Engineer: The target is a copper-binding protein, with this sequence: MLRSAGLGLAGAVAGCSGSSNGDGSGGETSGDGWAGGTNVAMTDSLKFEPETLTVNVGDTVTWKTVDSVAHSVTAYEEKLPDGAAYFASGGFDSESAARGAYPEGSVGADETYSHTFETAGEFPYFCIPHESGMRGTIVVE

The starting design is an antibody Fv: VH: QVQLQESGPGLVKPSQTLSLTCSFSGFSLATDPRSYGWIRQPSGKGLEWLAYISFRDKANYNPSLKSRLTISKDTSKNQVSLKITSVTAADTAVYFCARLKILSFDYWGQGTLVTVSS VL: DIQMTQSTSSLSASVGDRVTITCRASQRIHNALAWYQQKPGKAVKLLIYYADDLESGVPSRFSGSGSGTDYTLTISSLQQEDFATYFCQQGLIRHFTFGQGTKLEIK

In silico complex, binder last:
């Protein structure tokens, strides 16, 4: 599933898997154009790109490790909207289960993780091994 | 009290398969979400990571040795095992099992010596 | 593959000395670095993780520092029980490599 880099494209469920060779590109955080729409790139700069992504209720967000460093997508459980489903790469039911099992749930180069957001609100999340500098937020409207 | 105890054959002939077992006490692997791995150390040399297995039985191997390694977990016996095929003298080492905490091995067994010799 | 180099294989020191052990990675490892202590007949012990975080139960005379490719372990006032071999280890990309070790001996 691949999407062209670009702002303003309507989000597509499943994101683009297109072809792309998955090649890491030089420079900062090119990430083969994955970022944008309902897609988030996870980069060798240890960042979620975009750091904040706004989607609609019912949208599916897809994270991809676009470079070589493995990452995780792990929600801050106590900060989620009431009634919202927990999410973590690896399919864990809680933040403590996700943290305790790492490296289970890691997302390696060219691998993806997806979550569909059914509850409006703000969903802060982080990468377990890179938590000090690698955090993001999904805003669901 | 958590304990990790390696056991192995002591002596193995070249070309045979080396089998190692890590036995756990003080907790149950069946309910433990952590990963466990194997590291070896030839006499007077550094440490070499071999493999780890996740709580969902996903194996990860040192790429330089991957074709000869098999790691497995048997929760009914509370054990993690490692097999190394086609051994040579270069496989002579002390073999450790250890618990993986995120990116570091935070708890190690005492190690077991395996010698590969005719 | 990420190579970890400890350029000093052996270091002599006296009780009370400040000791620094260095480790260099072949590429940036983003503080995905741990330090271990090994004594003959004892289990290997984790000292430092994430480059500078002290493992629970490790004496505060141990500290880690560094960034990028260059990392250090410091023992601020060496004790008799600190004579051992010390290893660094990176964990950046789902596989692990160790430095060759630095043996700390009584002068």
């Amino acid at each position: 599933m691949l999407r062209s880099a670009g702002l303003g494209l309507a989000g597509a469920v499943a994101g683009c898997s297109g072809s792309s060779n998955g090649d890491g590109s030089g420079g900062e955080t090119s990430g083969d154009g994955w970022a944008g729409g309902t897609n988030v790139a996870m980069t060798d700069s240890l960042k979620f790109e975009p750091e904040t992504l706004t989607v609609n209720v019912g949208d599916t967000v897809t994270w991809k490790t676009v470079d070589s460093v493995a990452h995780s997508v792990t929600a801050y459980e106590e900060k989620l909207p009431d009634g919202a489903a927990y999410f973590a790469s690896g399919g864990f039911d809680s933040e403590s289960a996700a943290r305790g099992a790492y490296p289970e749930g890691s997302v390696g180069a060219d691998e993806t993780y997806s979550h569909t957001f059914e509850t409006a609100g703000e969903f802060p999340y982080f990468c377990i091994p890179h938590e000090s500098g690698m955090r993001g937020t999904i805003v669901v409207e | 009290q958590v304990q990790l105890q390696e056991s192995g054959p002591g002596l193995v002939k070249p070309s045979q398969t080396l089998s190692l077992t890590c036995s756990f006490s003080g907790f149950s692997l069946a309910t433990d979400p952590r990963s466990y791995g194997w590291i070896r150390q030839p006499s007077g040399k550094g440490l070499e990571w071999l493999a780890y297995i996740s709580f969902r039985d996903k194996a990860n191997y040192n790429p330089s040795l991957k074709s000869r390694l098999t790691i497995s977990k048997d929760t009914s016996k509370n054990q993690v095992s490692l097999k190394i095929t086609s051994v040579t003298a270069a496989d002579t080492a002390v073999y450790f099992c250890a618990r993986l905490k995120i990116l570091s091995f935070d708890y190690w067994g005492q190690g077991t010596l395996v010698t590969v010799s005719s | 593959d990420i190579q970890m180099t400890q350029s000093t294989s052996s270091l002599s020191a006296s009780v009370g000395d400040r000791v620094t052990i260095t480790c260099r990675a072949s590429q940036r490892i983003h503080n995905a670095l741990a330090w271990y202590q090994q004594k003959p007949g004892k289990a290997v012990k984790l000292l430092i993780y994430y480059a500078d975080d002290l493992e629970s139960g490790v004496p505060s005379r141990f500290s880690g520092s560094g960034s990028g490719t260059d990392y250090t372990l410091t023992i601020s006032s060496l004790q008799q029980e600190d004579f051992a071999t010390y290893f660094c280890q990176q964990g950046l990309i789902r596989h692990f490599t160790f430095g060759q070790g630095t043996k700390l001996e009584i002068k």

With residues numbered sequentially along each chain, how does it sit?

Analyst: Every structure and binding effect here is computed, and none is a laboratory measurement. The Fv rests mostly on target loops. Heavy S35, Y52 and L100 gather around target P103, while heavy S54, F55 and R56 meet target E104. Heavy I102, heavy L103 and light Y50 cover target P129. Light H30 touches target L46, and light L92 and I93 lie against target V69.

Engineer: What happens with light R94->K?

Analyst: This CDR-L3 arginine touches target A70, hydrogen-bonds to target S106 and forms a salt bridge with target E111. With lysine, computed binding goes down, so the starting design remains our template, the best so far. The lysine gives up those partners and lies against target P103. It keeps the charge, but probably lacks the reach and hydrogen-bonding geometry of arginine.

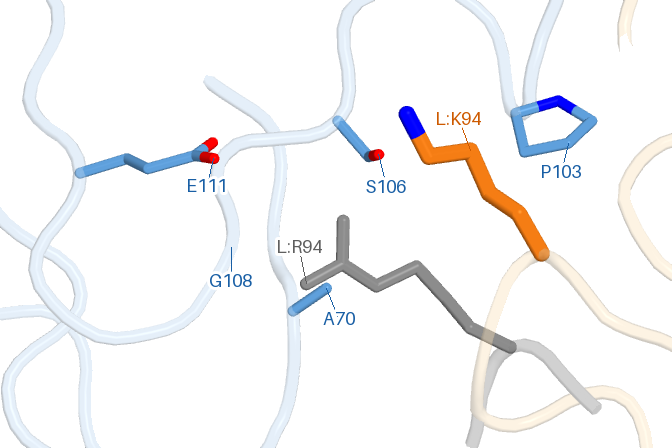
Light R94->K, with the old side chain gray, the new one orange, and target A70, P103, S106, G108 and E111 blue. Each close-up shows one of several predicted models, with close polar atoms joined by dashes; the discussion ignores those that don't recur across predictions.

Engineer: How about heavy F55->W + heavy L100->Y + light Y50->W?

Analyst: These residues touch target E104, P103 and P129, respectively. The mutant is predicted to destabilize the complex severely and is set aside. It has no reliable modelled placement, so its contacts are unknown. All three side chains grow, which suggests crowding, but this mutant cannot single out a cause.

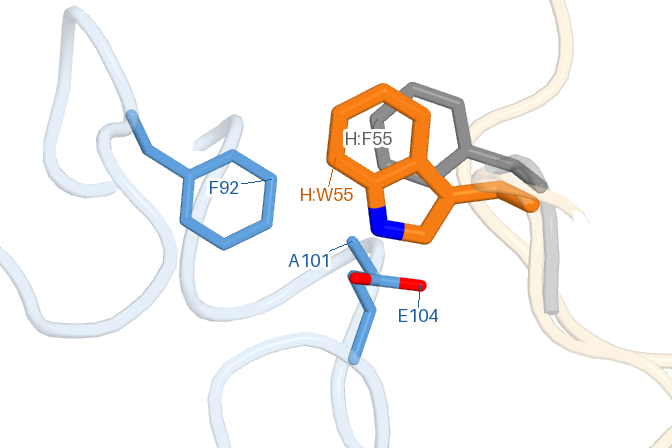
Heavy F55->W, overlaid on the template's pose, with target F92, A101 and E104.

Engineer: And heavy S54->N?

Analyst: This CDR-H2 serine hydrogen-bonds to target E104. Computed binding drops sharply, and serine stays. Asparagine still makes the bond, but heavy R56 no longer rests against target E104, and contacts shift in the light chain too. The longer amide may disturb a snug arrangement around the glutamate.

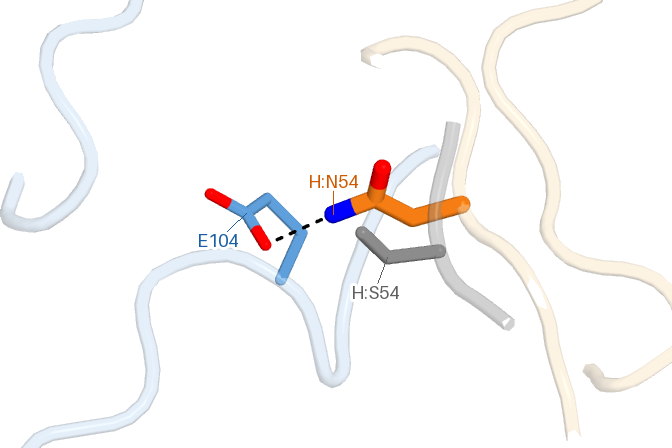
Heavy S54->N beside target E104.

Engineer: What does light F96->W do?

Analyst: The phenylalanine, in CDR-L3, has no lasting contact with the target. The change is predicted to stabilize the complex, and this mutant becomes the template. Tryptophan makes no steady contact either. However, light Y50 gains a hydrogen bond to the backbone of target P129, while light R94 loses its contact with target A70 and its salt bridge to target E111. The larger ring may act indirectly, adjusting how the binder's loops sit.

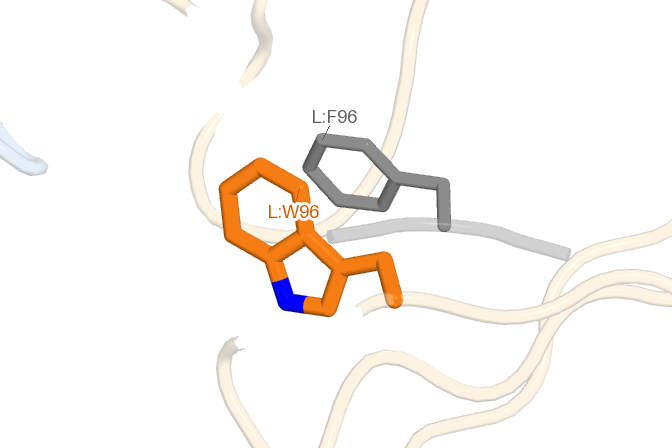
Light F96->W, with no target residue near enough to draw.

Engineer: What about heavy L103->I?

Analyst: This CDR-H3 leucine rests on target P129. Computed binding is essentially unchanged, so the template keeps leucine. Isoleucine only grazes target Y102 and P129, which suggests that close packing here is not critical.

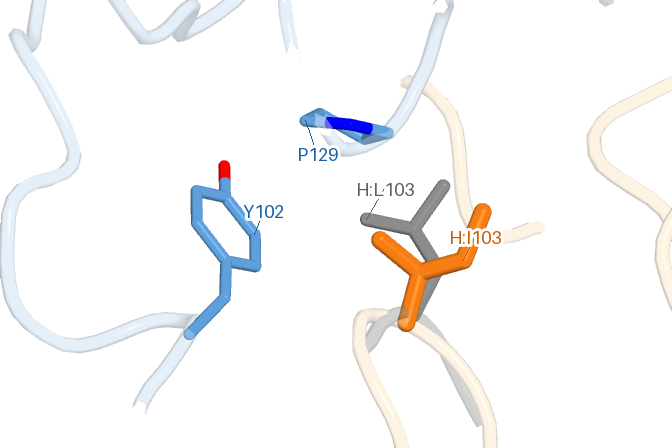
Heavy L103->I with target Y102 and P129.

Engineer: And heavy A59->T?

Analyst: The alanine is in CDR-H2 and has no regular partner on the target. Predicted stability stays about level, and the change is left out. Threonine finds no partner either. The hydrogen bond from light Y50 to target P129 disappears at no evident cost, so that bond alone probably does not explain the benefit of light W96.

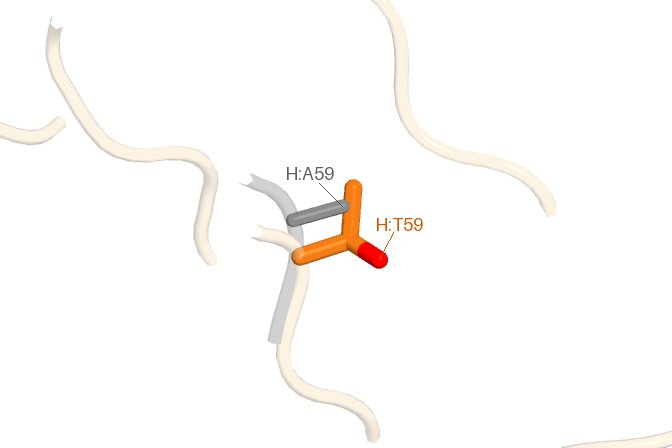
Heavy A59->T, with no target residue within drawing range.

Engineer: How does heavy R56->Y fare?

Analyst: In the template, this CDR-H2 arginine hydrogen-bonds to the backbone of target G90 and lies against target F92 and E104. Tyrosine is predicted to destabilize the complex greatly, so arginine stays. The mutant's position on the target is too uncertain to describe. A rigid, neutral ring is probably a poor substitute for a flexible, positive side chain that reaches the backbone beside an acidic residue.

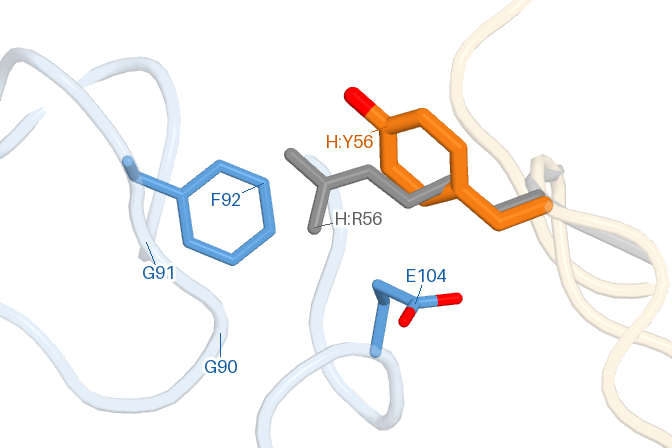
Heavy R56->Y, overlaid on the template's pose, with target G90, G91, F92 and E104.

Engineer: What comes of light I93->V?

Analyst: This CDR-L3 isoleucine now just brushes target S68 and V69. Computed binding hardly moves, and the template stands. Valine brushes only target V69, and light Y50 stops packing against target P129. So marginal a side chain can apparently spare a carbon.

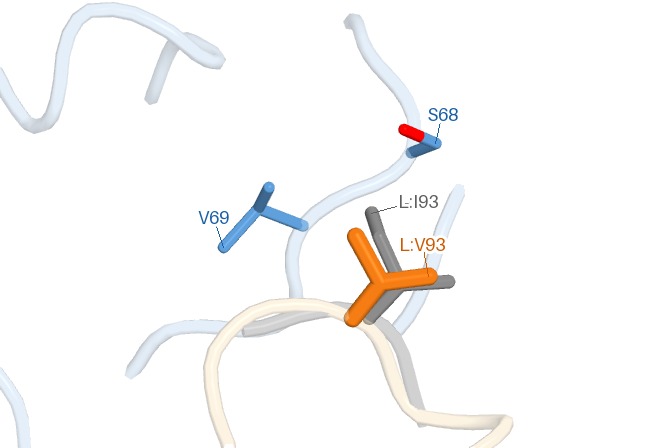
Light I93->V near target S68 and V69.

Engineer: What about heavy F55->K + heavy I102->F + light H30->D?

Analyst: Heavy F55 lies against target F92, A101 and E104, heavy I102 against target Y102, I128 and P129, and light H30 against target L46. Computed binding falls steeply, and none of the changes is kept. The lysine only skims target E104, and the aspartate still meets target L46. The new phenylalanine retains the isoleucine's partners and adds a backbone-to-backbone hydrogen bond with target Y102. Lost aromatic packing, extra bulk in CDR-H3 or a charge beside a leucine could each contribute, but their effects cannot be separated.

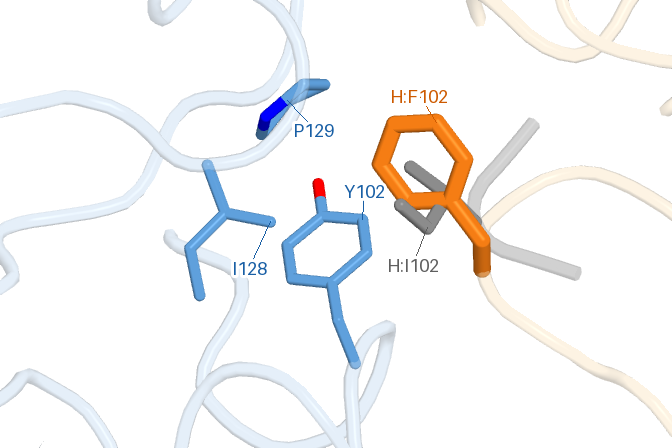
Heavy I102->F with target Y102, I128 and P129.

Engineer: And heavy I102->Y?

Analyst: The isoleucine occupies that same hydrophobic patch of target Y102, I128 and P129. The prediction is a strongly destabilized complex, so isoleucine remains. The tyrosine touches target Y102 and I128, but neither it nor light Y50 packs against target P129. The patch seems to suit a compact, branched side chain better than a long ring with a polar tip.

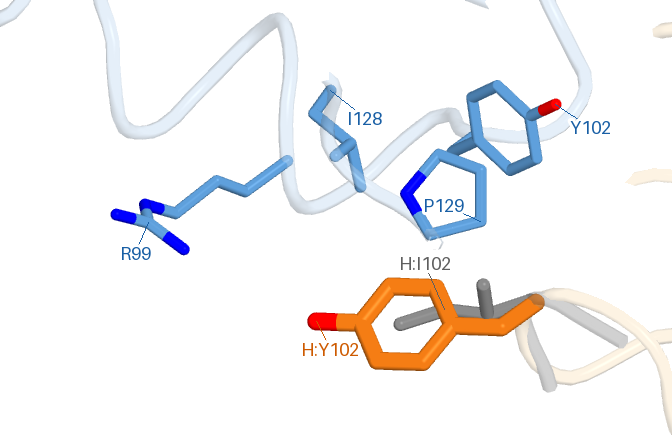
Heavy I102->Y among target R99, Y102, I128 and P129.

Engineer: What does heavy L100->Y do by itself?

Analyst: This CDR-H3 leucine sits against target P103. Computed binding goes far down, and leucine is retained. No dependable pose emerges, though a plausible reading is that the ring does not fit beside the proline. This change might suffice to explain the earlier triple mutant containing it, although that does not clear the two tryptophans.

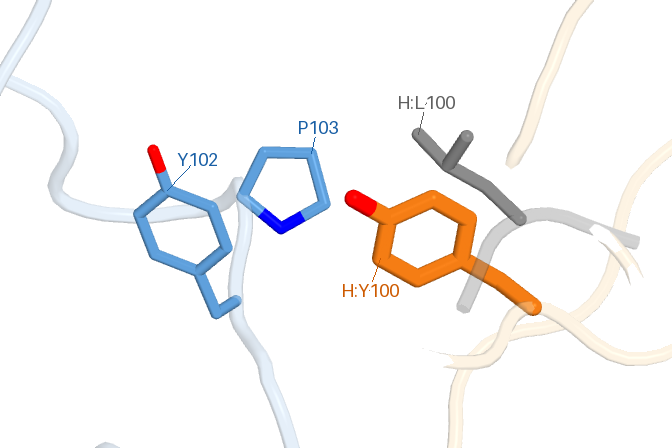
Heavy L100->Y with target Y102 and P103.

Engineer: How about heavy Y36->K + heavy L103->I + light H95->P?

Analyst: Heavy L103 touches target P129, whereas heavy Y36 in CDR-H1 and light H95 in CDR-L3 have no consistent target contact. Together the changes are predicted to stabilize the complex, and all three enter the template. The lysine and proline still lack steady partners, and the isoleucine lightly touches target Y102 and P129. Heavy P33 gains contact with target G100, while light Y50 loses its packing against target P129. Since the isoleucine alone is neutral, the gain probably involves one or both of the others, perhaps through loop shape.

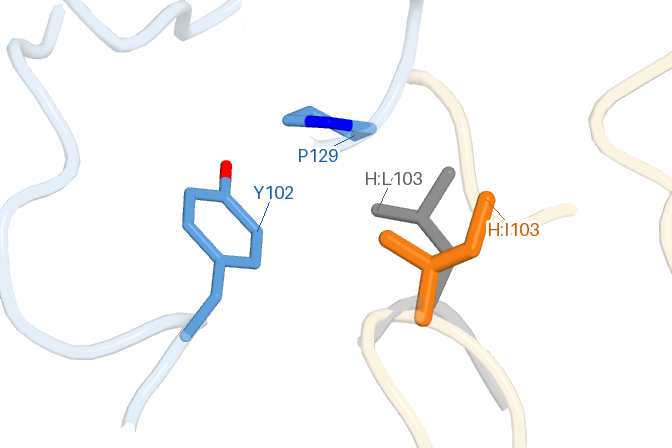
Heavy L103->I beside target Y102 and P129.

Engineer: What happens with heavy R34->S?

Analyst: This CDR-H1 arginine makes only glancing contact with target G100. Computed binding is much the same, and the template keeps arginine. Serine makes the same faint contact, so the long, charged side chain appears to add little.

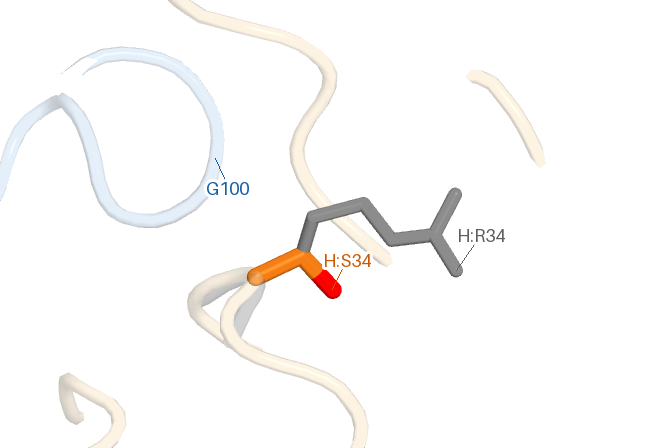
Heavy R34->S near target G100.

Engineer: And heavy S104->F?

Analyst: The serine, in CDR-H3, has no persistent contact with the target. Computed binding goes up, and the mutant becomes the template. Phenylalanine has no such contact either, so the interface contacts do not explain the gain. The ring might support the loop from within the Fv.

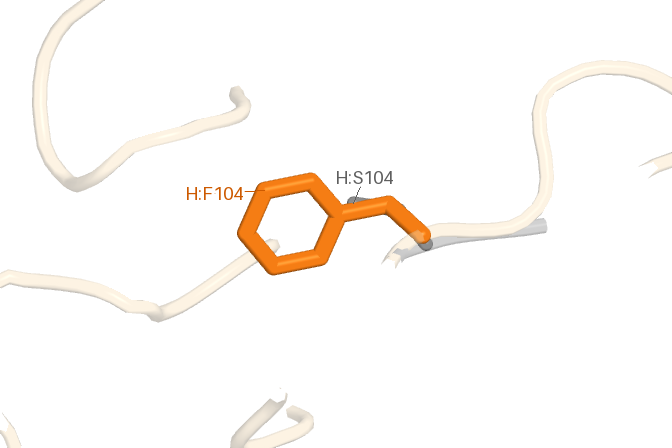
Heavy S104->F, with no target residue close enough to show.

Engineer: Which design comes out best overall?

Analyst: The one carrying heavy Y36->K + heavy L103->I + heavy S104->F + light H95->P + light F96->W. Its computed binding is far above that of the start, and its interface is modelled with confidence. Its sequence is: VH: QVQLQESGPGLVKPSQTLSLTCSFSGFSLATDPRSKGWIRQPSGKGLEWLAYISFRDKANYNPSLKSRLTISKDTSKNQVSLKITSVTAADTAVYFCARLKIIFFDYWGQGTLVTVSS VL: DIQMTQSTSSLSASVGDRVTITCRASQRIHNALAWYQQKPGKAVKLLIYYADDLESGVPSRFSGSGSGTDYTLTISSLQQEDFATYFCQQGLIRPWTFGQGTKLEIK

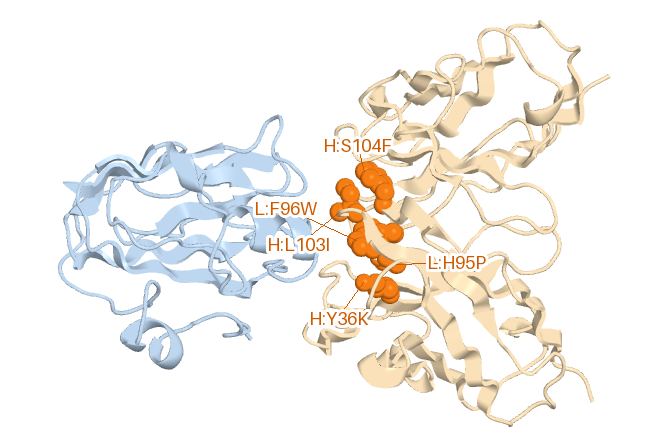
The whole final complex, with the target pale blue, the binder pale orange and the side chains that differ from the start as orange spheres.

Engineer: So what does this target want from a binder?

Analyst: The predictions favor a small hydrogen-bonding serine at heavy 54 and an arginine at heavy 56 around target E104. In the final design, that arginine forms a salt bridge with the glutamate and also bonds to the backbone of target G90. They favor aliphatic side chains at the target's prolines, with heavy L100 on target P103 and heavy I102 on target Y102, I128 and P129. At light 94, arginine bonded to target S106 is preferred to lysine.

Heavy 34, 59 and 103 and light 93 tolerate the substitutions tried. The predicted gains involve positions without steady target contact: large aromatics at light 96 and heavy 104, and the combination containing heavy K36 and light P95. The changes to avoid are tyrosine at heavy 56, 100 or 102 and asparagine at heavy 54, where the modelled fit seems to leave little room for a different shape.